Client: A tyrosine on a helix, close to an exposed strand edge, marks the site I am asking about. It belongs to the MTTase N-terminal domain of RimO, the ribosomal protein uS12 methylthiotransferase of Zymomonas mobilis subsp. mobilis.

The target sequence is: PKIGMVSLGCPKALVDSERILTKLRSEGYNLSSQYDEADVVLVNTCGFIDSAKEESLDAIGEAMAENGRVIVTGCLGNEANRIRERFPDILAITGAQQYEEVVSAVHDAAP

The starting minibinder, 87 residues long, is: SNEIFMRVYGPAFRALETAEQLIAAVLRSARILKPFLPAPVEEPILGVDIYPDPDREHSYRIRITTPRLIFRAELNGSTLDLFVRDN

The predicted pose of the binder on its target:
Amino acid sequence: PKIGMVSLGCPKALVDSERILTKLRSEGYNLSSQYDEADVVLVNTCGFIDSAKEESLDAIGEAMAENGRVIVTGCLGNEANRIRERFPDILAITGAQQYEEVVSAVHDAAP
Amino acid sequence: SNEIFMRVYGPAFRALETAEQLIAAVLRSARILKPFLPAPVEEPILGVDIYPDPDREHSYRIRITTPRLIFRAELNGSTLDLFVRDN
Repeated sequence: PKIGMVSLGCPKALVDSERILTKLRSEGYNLSSQYDEADVVLVNTCGFIDSAKEESLDAIGEAMAENGRVIVTGCLGNEANRIRERFPDILAITGAQQYEEVVSAVHDAAP
Repeated sequence: SNEIFMRVYGPAFRALETAEQLIAAVLRSARILKPFLPAPVEEPILGVDIYPDPDREHSYRIRITTPRLIFRAELNGSTLDLFVRDN
């Protein structure tokens, strides 16, 4: 299965993204060369300040439009109700540093 | 054949102005892909091509060549699309 990767660029999100990708590689997943052909798109969000929250929501929206099978993780995932209201078809929403939950969600979405 | 893709959103990307800054942003972002790359991101740079988009501010196409990797990046404002493949 192929994964599309989207990361917010704040330092914490970048570090978390590397850890997530390390774990996904160890589980045998590969990265897609483009979003519309990925089996699932993972969006690692940032929610420290309001502008980062808006950028995270924009990133989710673009992934939903380009693929539609989206898993959200990271700091904005702690506000799952807000995300789910705007994007009801999100496959899974996990919070920051919940790496095992991310891997499980990816497995369920792209077995 | 072996190209992998990632998108990074960063408002700081809009402040990038020099070749050195653009190169650094691409390589810093590429470190996220390290678990999937067959070679280190830190290899010596053999070539750099940077093409500003004349119709869009803060927008560039960037290619960085190292001995074992080719990084292709499309920066559009705050969004960096990064593609990496074997050289």

How do they fit together?

Consultant: Every structure and binding outcome here is a computer prediction about the interface, and none is a measurement. The binder's first strand pairs with the target through backbone hydrogen bonds, laying Phe5 and Arg7 against that tyrosine, target Tyr35. Its second helix brings Ile32, Lys34, Pro35 and Phe36 to the target helix that runs through Leu14, Glu18, Leu21 and Arg25. Each round is compared with the current lead, initially this design.

Client: The first round is P35Q, in the binder's second helix. What happens?

Consultant: Predicted binding is about the same, so proline stays. Glutamine gives up the ring's contact with target Leu21 but still rests on Thr22 and Arg25, keeping the backbone hydrogen bond to the latter. Binder Lys34 adds packing against target Glu18.

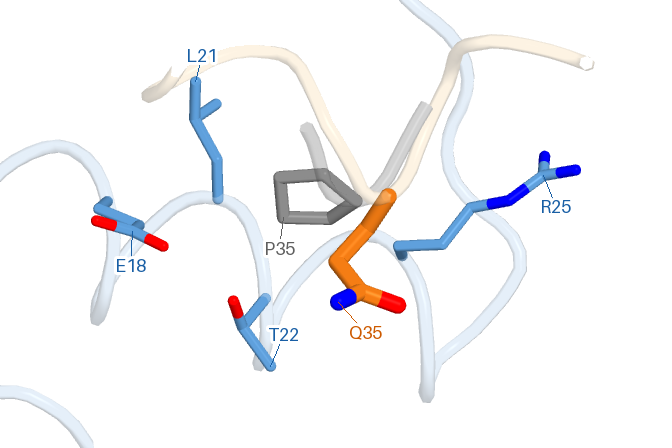
P35Q, with the old side chain gray, the new one orange, and target Glu18, Leu21, Thr22 and Arg25 blue. Here and below, any dashes link polar atoms that lie close in one sampled model; the text counts only contacts that most of the models share.

Client: What about its neighbor, with F36S?

Consultant: The calculation strongly disfavors it. Phenylalanine lies across target Leu21, Arg25, Asn30 and Leu31, spanning helix and strand. The serine variant has no reliable placement on the target, plausibly because a small polar group cannot cover that greasy patch.

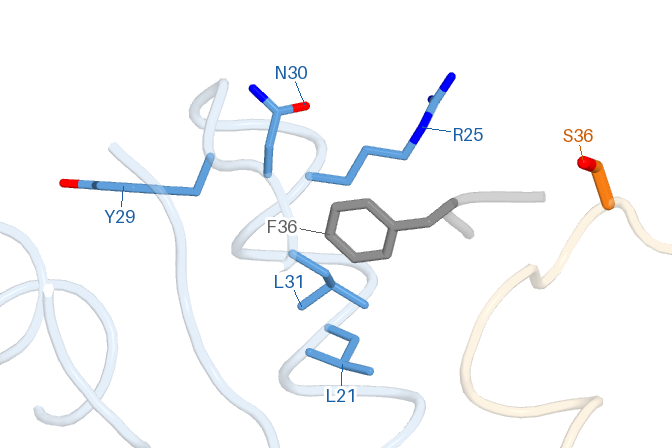
F36S overlaid on the earlier pose, near target Leu21, Arg25 and Leu31.

Client: And F36I?

Consultant: It is a poorer predicted binder. Isoleucine reaches target Arg25 and Leu31 but misses Leu21 and Asn30, and binder Phe5 loses its backbone bond to target Ser32. Hydrophobicity alone seems insufficient when the side chain is short and branched.

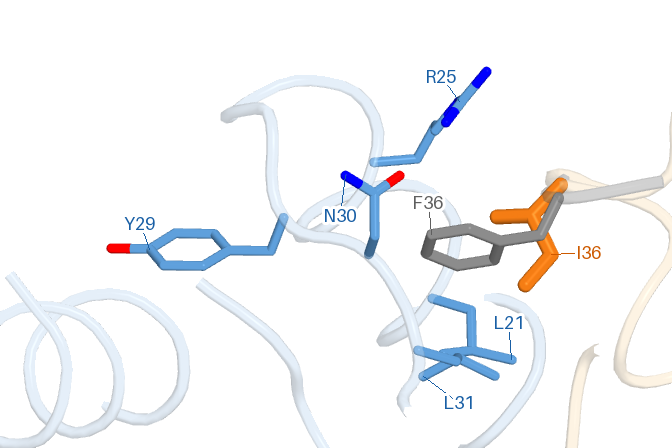
F36I beside target Leu21, Arg25, Asn30 and Leu31.

Client: How does F36G fare?

Consultant: It is a far poorer predicted binder, with no dependable bound arrangement. Glycine offers nothing to replace the ring against target Leu21 and Leu31, and its flexibility may also loosen the binder's helix.

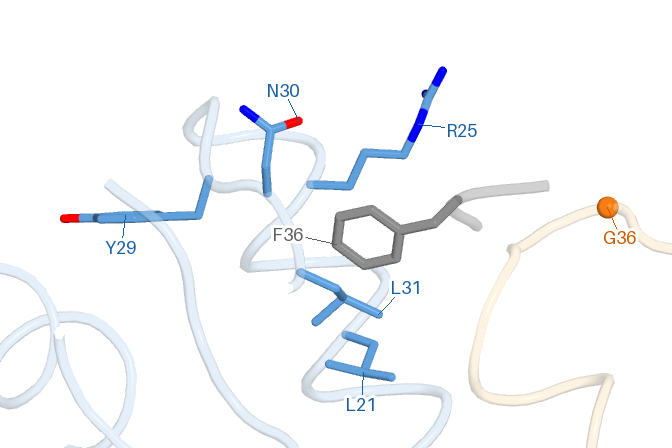
F36G placed on the earlier pose, facing target Leu21, Arg25 and Leu31.

Client: What does F36R do?

Consultant: This is also heavily disfavored, so Phe36 stays. The complex is too uncertain to assign new contacts. Arginine has length, but it would presumably bring a positive charge among the target's leucines and close to target Arg25.

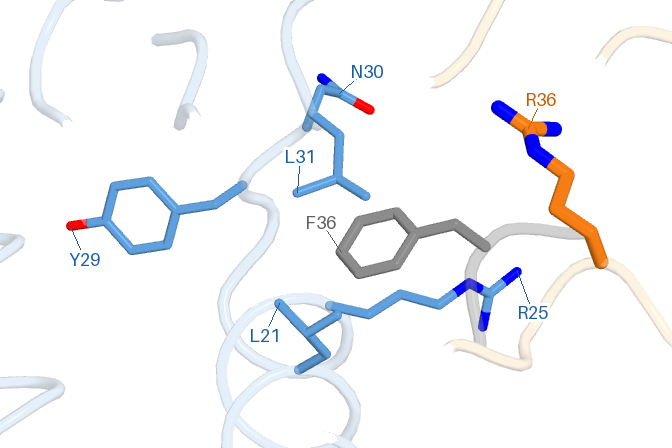
F36R superimposed on the earlier pose, with target Leu21, Arg25 and Leu31.

Client: On the binder's first strand, what comes of F5H?

Consultant: The calculation favors it, and it becomes the current lead. Like phenylalanine, histidine lies against target Ser33 and Tyr35 and pairs its backbone with Ser32. The addition is a hydrogen bond from the backbone of binder Arg7 to target Tyr35. Perhaps the changed ring lets the strand settle differently.

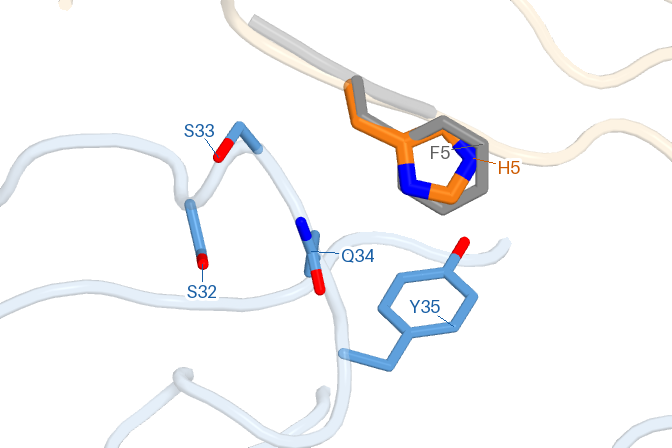
F5H alongside target Ser32, Ser33, Gln34 and Tyr35.

Client: Further along that strand, what about R7A?

Consultant: The prediction hardly moves, and arginine is retained. Alanine sheds the salt bridges to target Glu62 and Glu66, yet preserves the backbone bonds to Met5, Ser7 and Tyr35, along with packing on Tyr35. This suggests the charge pairs add little net benefit, as is common where water competes for them.

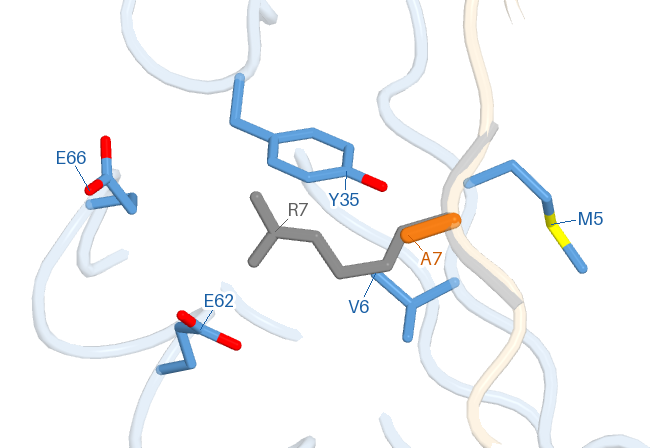
R7A with target Met5, Tyr35, Glu62 and Glu66.

Client: And R7F at the same position?

Consultant: That gives a poorer predicted binder. The ring gains contact with target Val6 and loses the salt bridges. Despite some new contacts elsewhere, binder His5 loses its backbone bond to target Ser32, and binder Tyr9 stops packing against target Glu62. Since alanine is tolerated, awkward bulk is a likelier cause than missing charge.

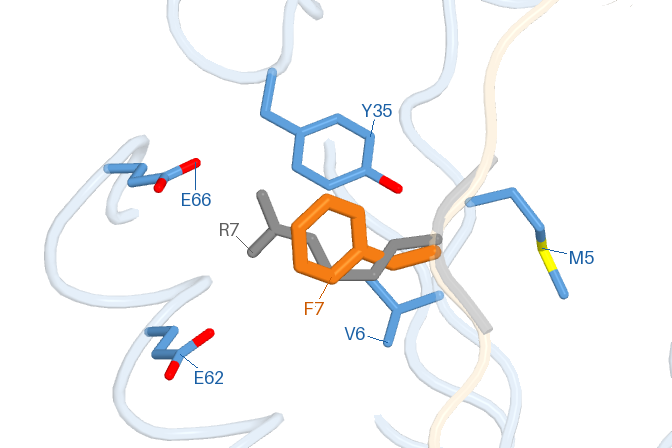
R7F among target Val6, Tyr35, Glu62 and Glu66.

Client: How does R7L compare?

Consultant: Leucine is disfavored too. It likewise trades the salt bridges for target Val6, while binder His5 exchanges its backbone pairing with target Ser32 for a hydrogen bond to the Ser33 backbone. A sizeable nonpolar group may sit badly beside the target's glutamates.

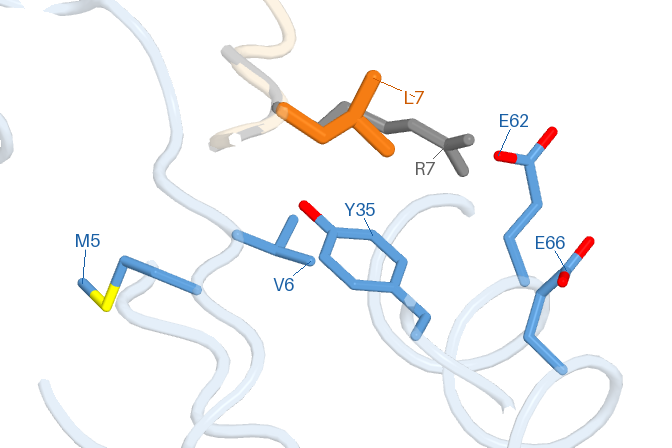
R7L near target Val6, Tyr35, Glu62 and Glu66.

Client: What is the result for H5R?

Consultant: It is a better predicted binder and takes over as the current lead. Arginine keeps histidine's packing against target Ser33 and Tyr35, and a hydrogen bond to the Ser33 backbone replaces the pairing with Ser32. A long side chain ending in hydrogen bond donors may suit this partly aromatic, partly polar surface.

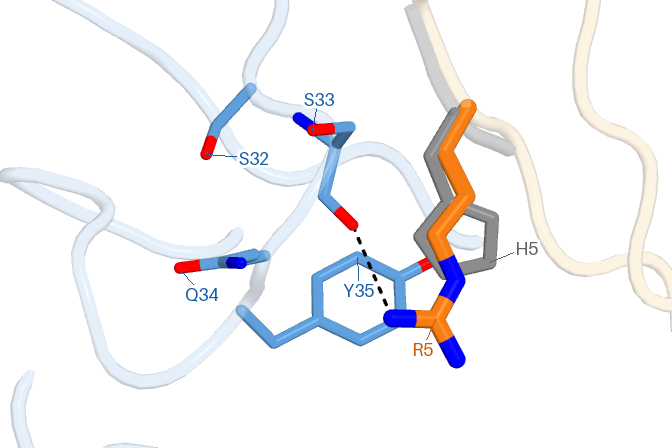
H5R beside target Ser32, Ser33, Gln34 and Tyr35.

Client: In the binder's second helix, how does I32A turn out?

Consultant: It is favored by the calculation, so Ala32 joins Arg5 in the current lead. Isoleucine touches target Leu14, Ser17 and Glu18, whereas alanine touches only Glu18. Binder Pro35 meanwhile gains packing on target Glu18 and loses it on Arg25. The smaller residue may let the helix seat more comfortably, and alanine suits helices, but the contacts alone do not explain the gain.

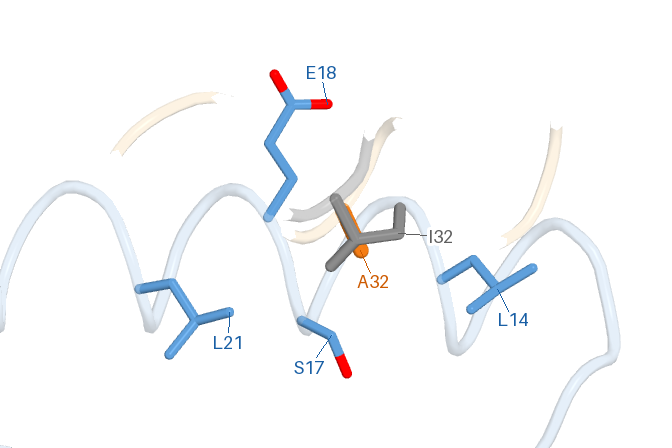
I32A opposite target Leu14, Ser17, Glu18 and Leu21.

Client: What about the adjacent mutation, L33Y?

Consultant: Predicted binding is far poorer, and leucine stays. It only grazes target Leu21 and Leu31, and tyrosine merely brushes Leu21, so direct contacts hardly account for so large a drop. Possibly the bigger, more polar ring disturbs the binder's own packing.

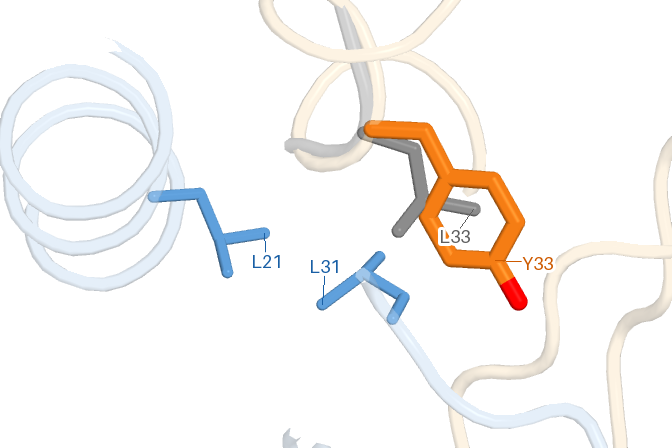
L33Y with target Leu21 and Leu31.

Client: How does the round with F36Q go?

Consultant: The calculation disfavors it. In the current lead, phenylalanine covers target Leu21, Arg25, Tyr29, Asn30 and Leu31. Glutamine hydrogen bonds to the Leu21 backbone and keeps part of that packing, but lets go of Tyr29 and Asn30. The new bond apparently cannot make up for putting a polar amide where the ring was.

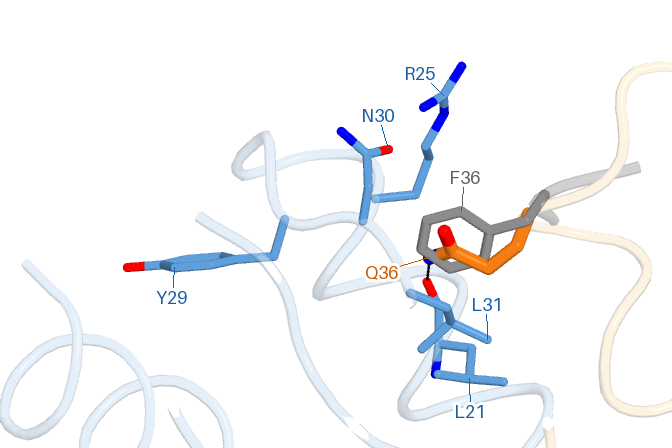
F36Q against target Leu21, Arg25, Tyr29, Asn30 and Leu31.

Client: And P11R, in the binder's first helix?

Consultant: It comes out level with the current lead and is not carried forward. Proline simply rests on target Glu55, while arginine adds a salt bridge and a backbone hydrogen bond to it. The cost of desolvating and ordering a flexible side chain may cancel those gains.

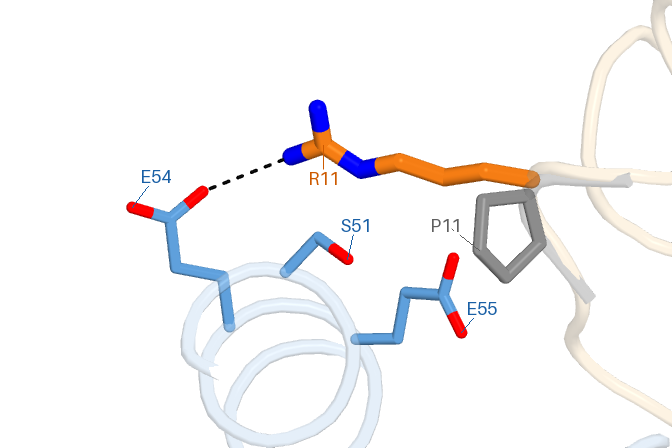
P11R near target Ser51, Glu54 and Glu55.

Client: Back on the strand, what does R7I give?

Consultant: A poorer predicted binder results. The backbone bonds survive, but isoleucine loses the salt bridges and leans on target Val6, just as leucine and phenylalanine do. Nothing else is lost this time, which points toward a local mismatch with bulky hydrophobic groups, even one well suited to strands.

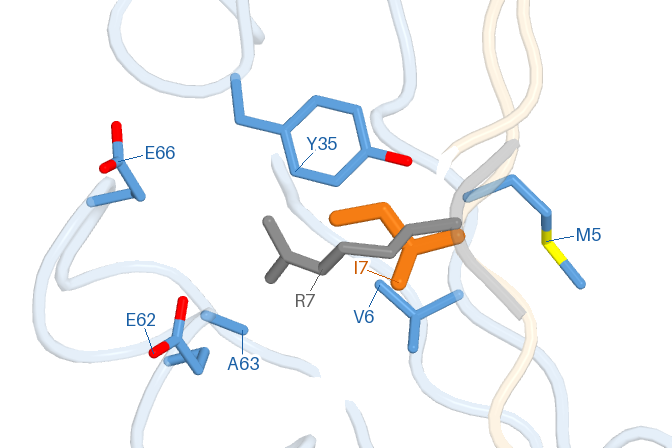
R7I among target Val6, Tyr35, Glu62, Ala63 and Glu66.

Client: What happens with R5W?

Consultant: The calculation has no clear preference, so Arg5 remains. Tryptophan spreads over target Ser32, Ser33, Gln34 and Tyr35, and backbone pairing with Ser32 replaces the bond to Ser33. However, binder Arg7 loses its hydrogen bond to target Tyr35 and its salt bridge to Glu66. These changes may offset each other, and a positive charge seems dispensable at binder position 5.

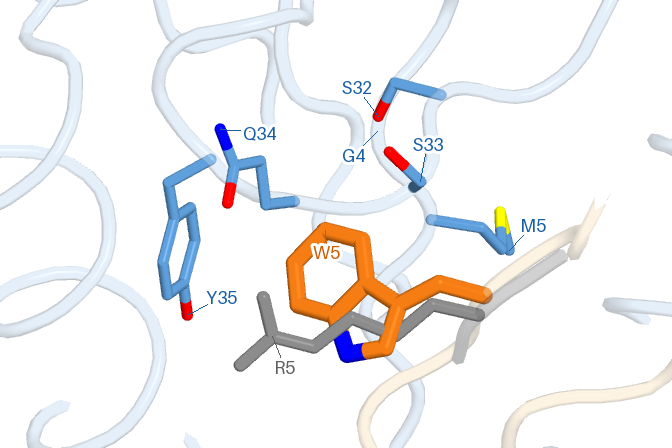
R5W alongside target Ser32, Ser33, Gln34 and Tyr35.

Client: How about F36M?

Consultant: It is about as good a predicted binder, and the current lead keeps phenylalanine. Methionine holds target Leu21, Arg25 and Leu31 without reaching Tyr29 or Asn30. Glutamine touches the same residues and is disfavored, so the patch appears to need nonpolar character as well as reach.

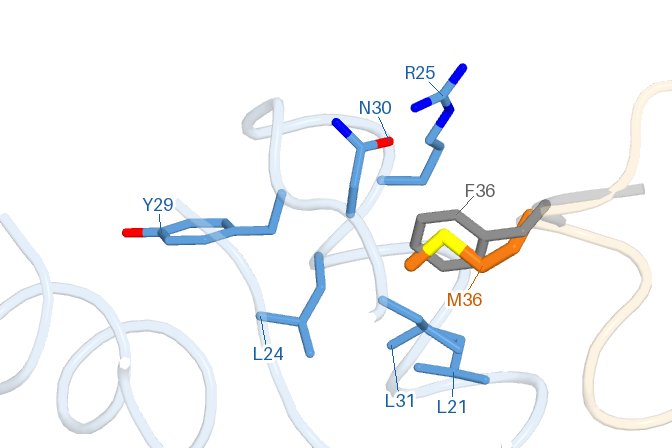
F36M facing target Leu21, Arg25, Tyr29, Asn30 and Leu31.

Client: And Y9R, on the binder's first strand?

Consultant: Predicted binding is essentially unchanged, and tyrosine stays. Its ring lies on target Val6, Asp58, Ala59 and Glu62, with a hydrogen bond to Glu62. Arginine gives up packing on Val6 and Glu62 but forms salt bridges with Glu55, Asp58 and Glu62. Both keep the backbone bonds to target Ser7 and Gly9, so charge pairing seems to substitute for aromatic packing.

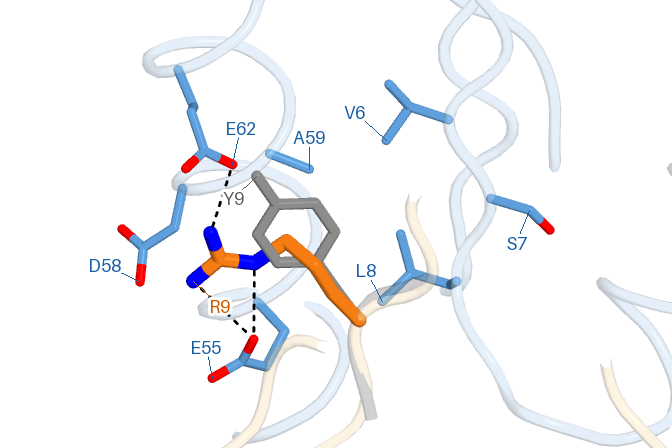
Y9R with target Val6, Glu55, Asp58, Ala59 and Glu62.

Client: Which design ranks highest overall?

Consultant: The one carrying F5R, by way of histidine, and I32A. It is a far better predicted binder than the start, and its interface is modelled with confidence.

Its sequence is: SNEIRMRVYGPAFRALETAEQLIAAVLRSARALKPFLPAPVEEPILGVDIYPDPDREHSYRIRITTPRLIFRAELNGSTLDLFVRDN

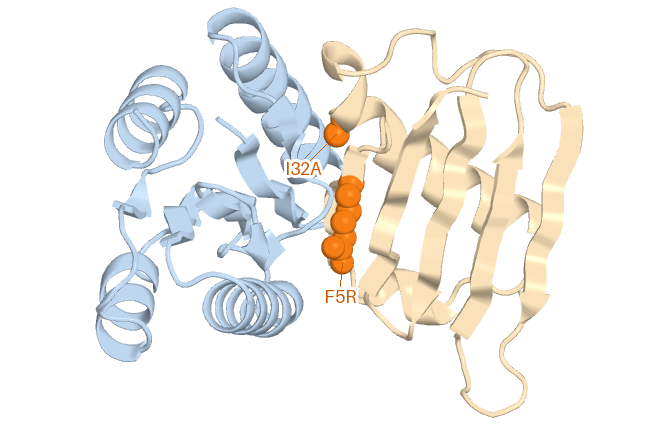
The whole final complex, with the target pale blue, the binder pale orange, and the changed side chains, Arg5 and Ala32, as orange spheres.

Client: So what does this target want from a binder?

Consultant: The predictions favor a strand whose backbone, at binder positions 7 and 9, pairs with target Met5, Ser7 and Gly9. Position 7 accepts arginine or alanine, and position 9 can meet the target's acidic helix with tyrosine or arginine. At binder position 5, beside target Ser33 and Tyr35, arginine ranks above histidine and histidine above phenylalanine, with tryptophan matching arginine.

On the binder's second helix, they favor a hydrophobic side chain with reach at position 36, phenylalanine or methionine, covering target Leu21 and Leu31. Alanine is preferred to isoleucine at 32, and leucine is best kept at 33. Extra salt bridges from binder positions 9 and 11 bring no clear predicted gain. The choices to avoid, by these predictions, are bulky hydrophobic residues at 7, tyrosine at 33, and tiny, polar, charged or short branched residues at 36.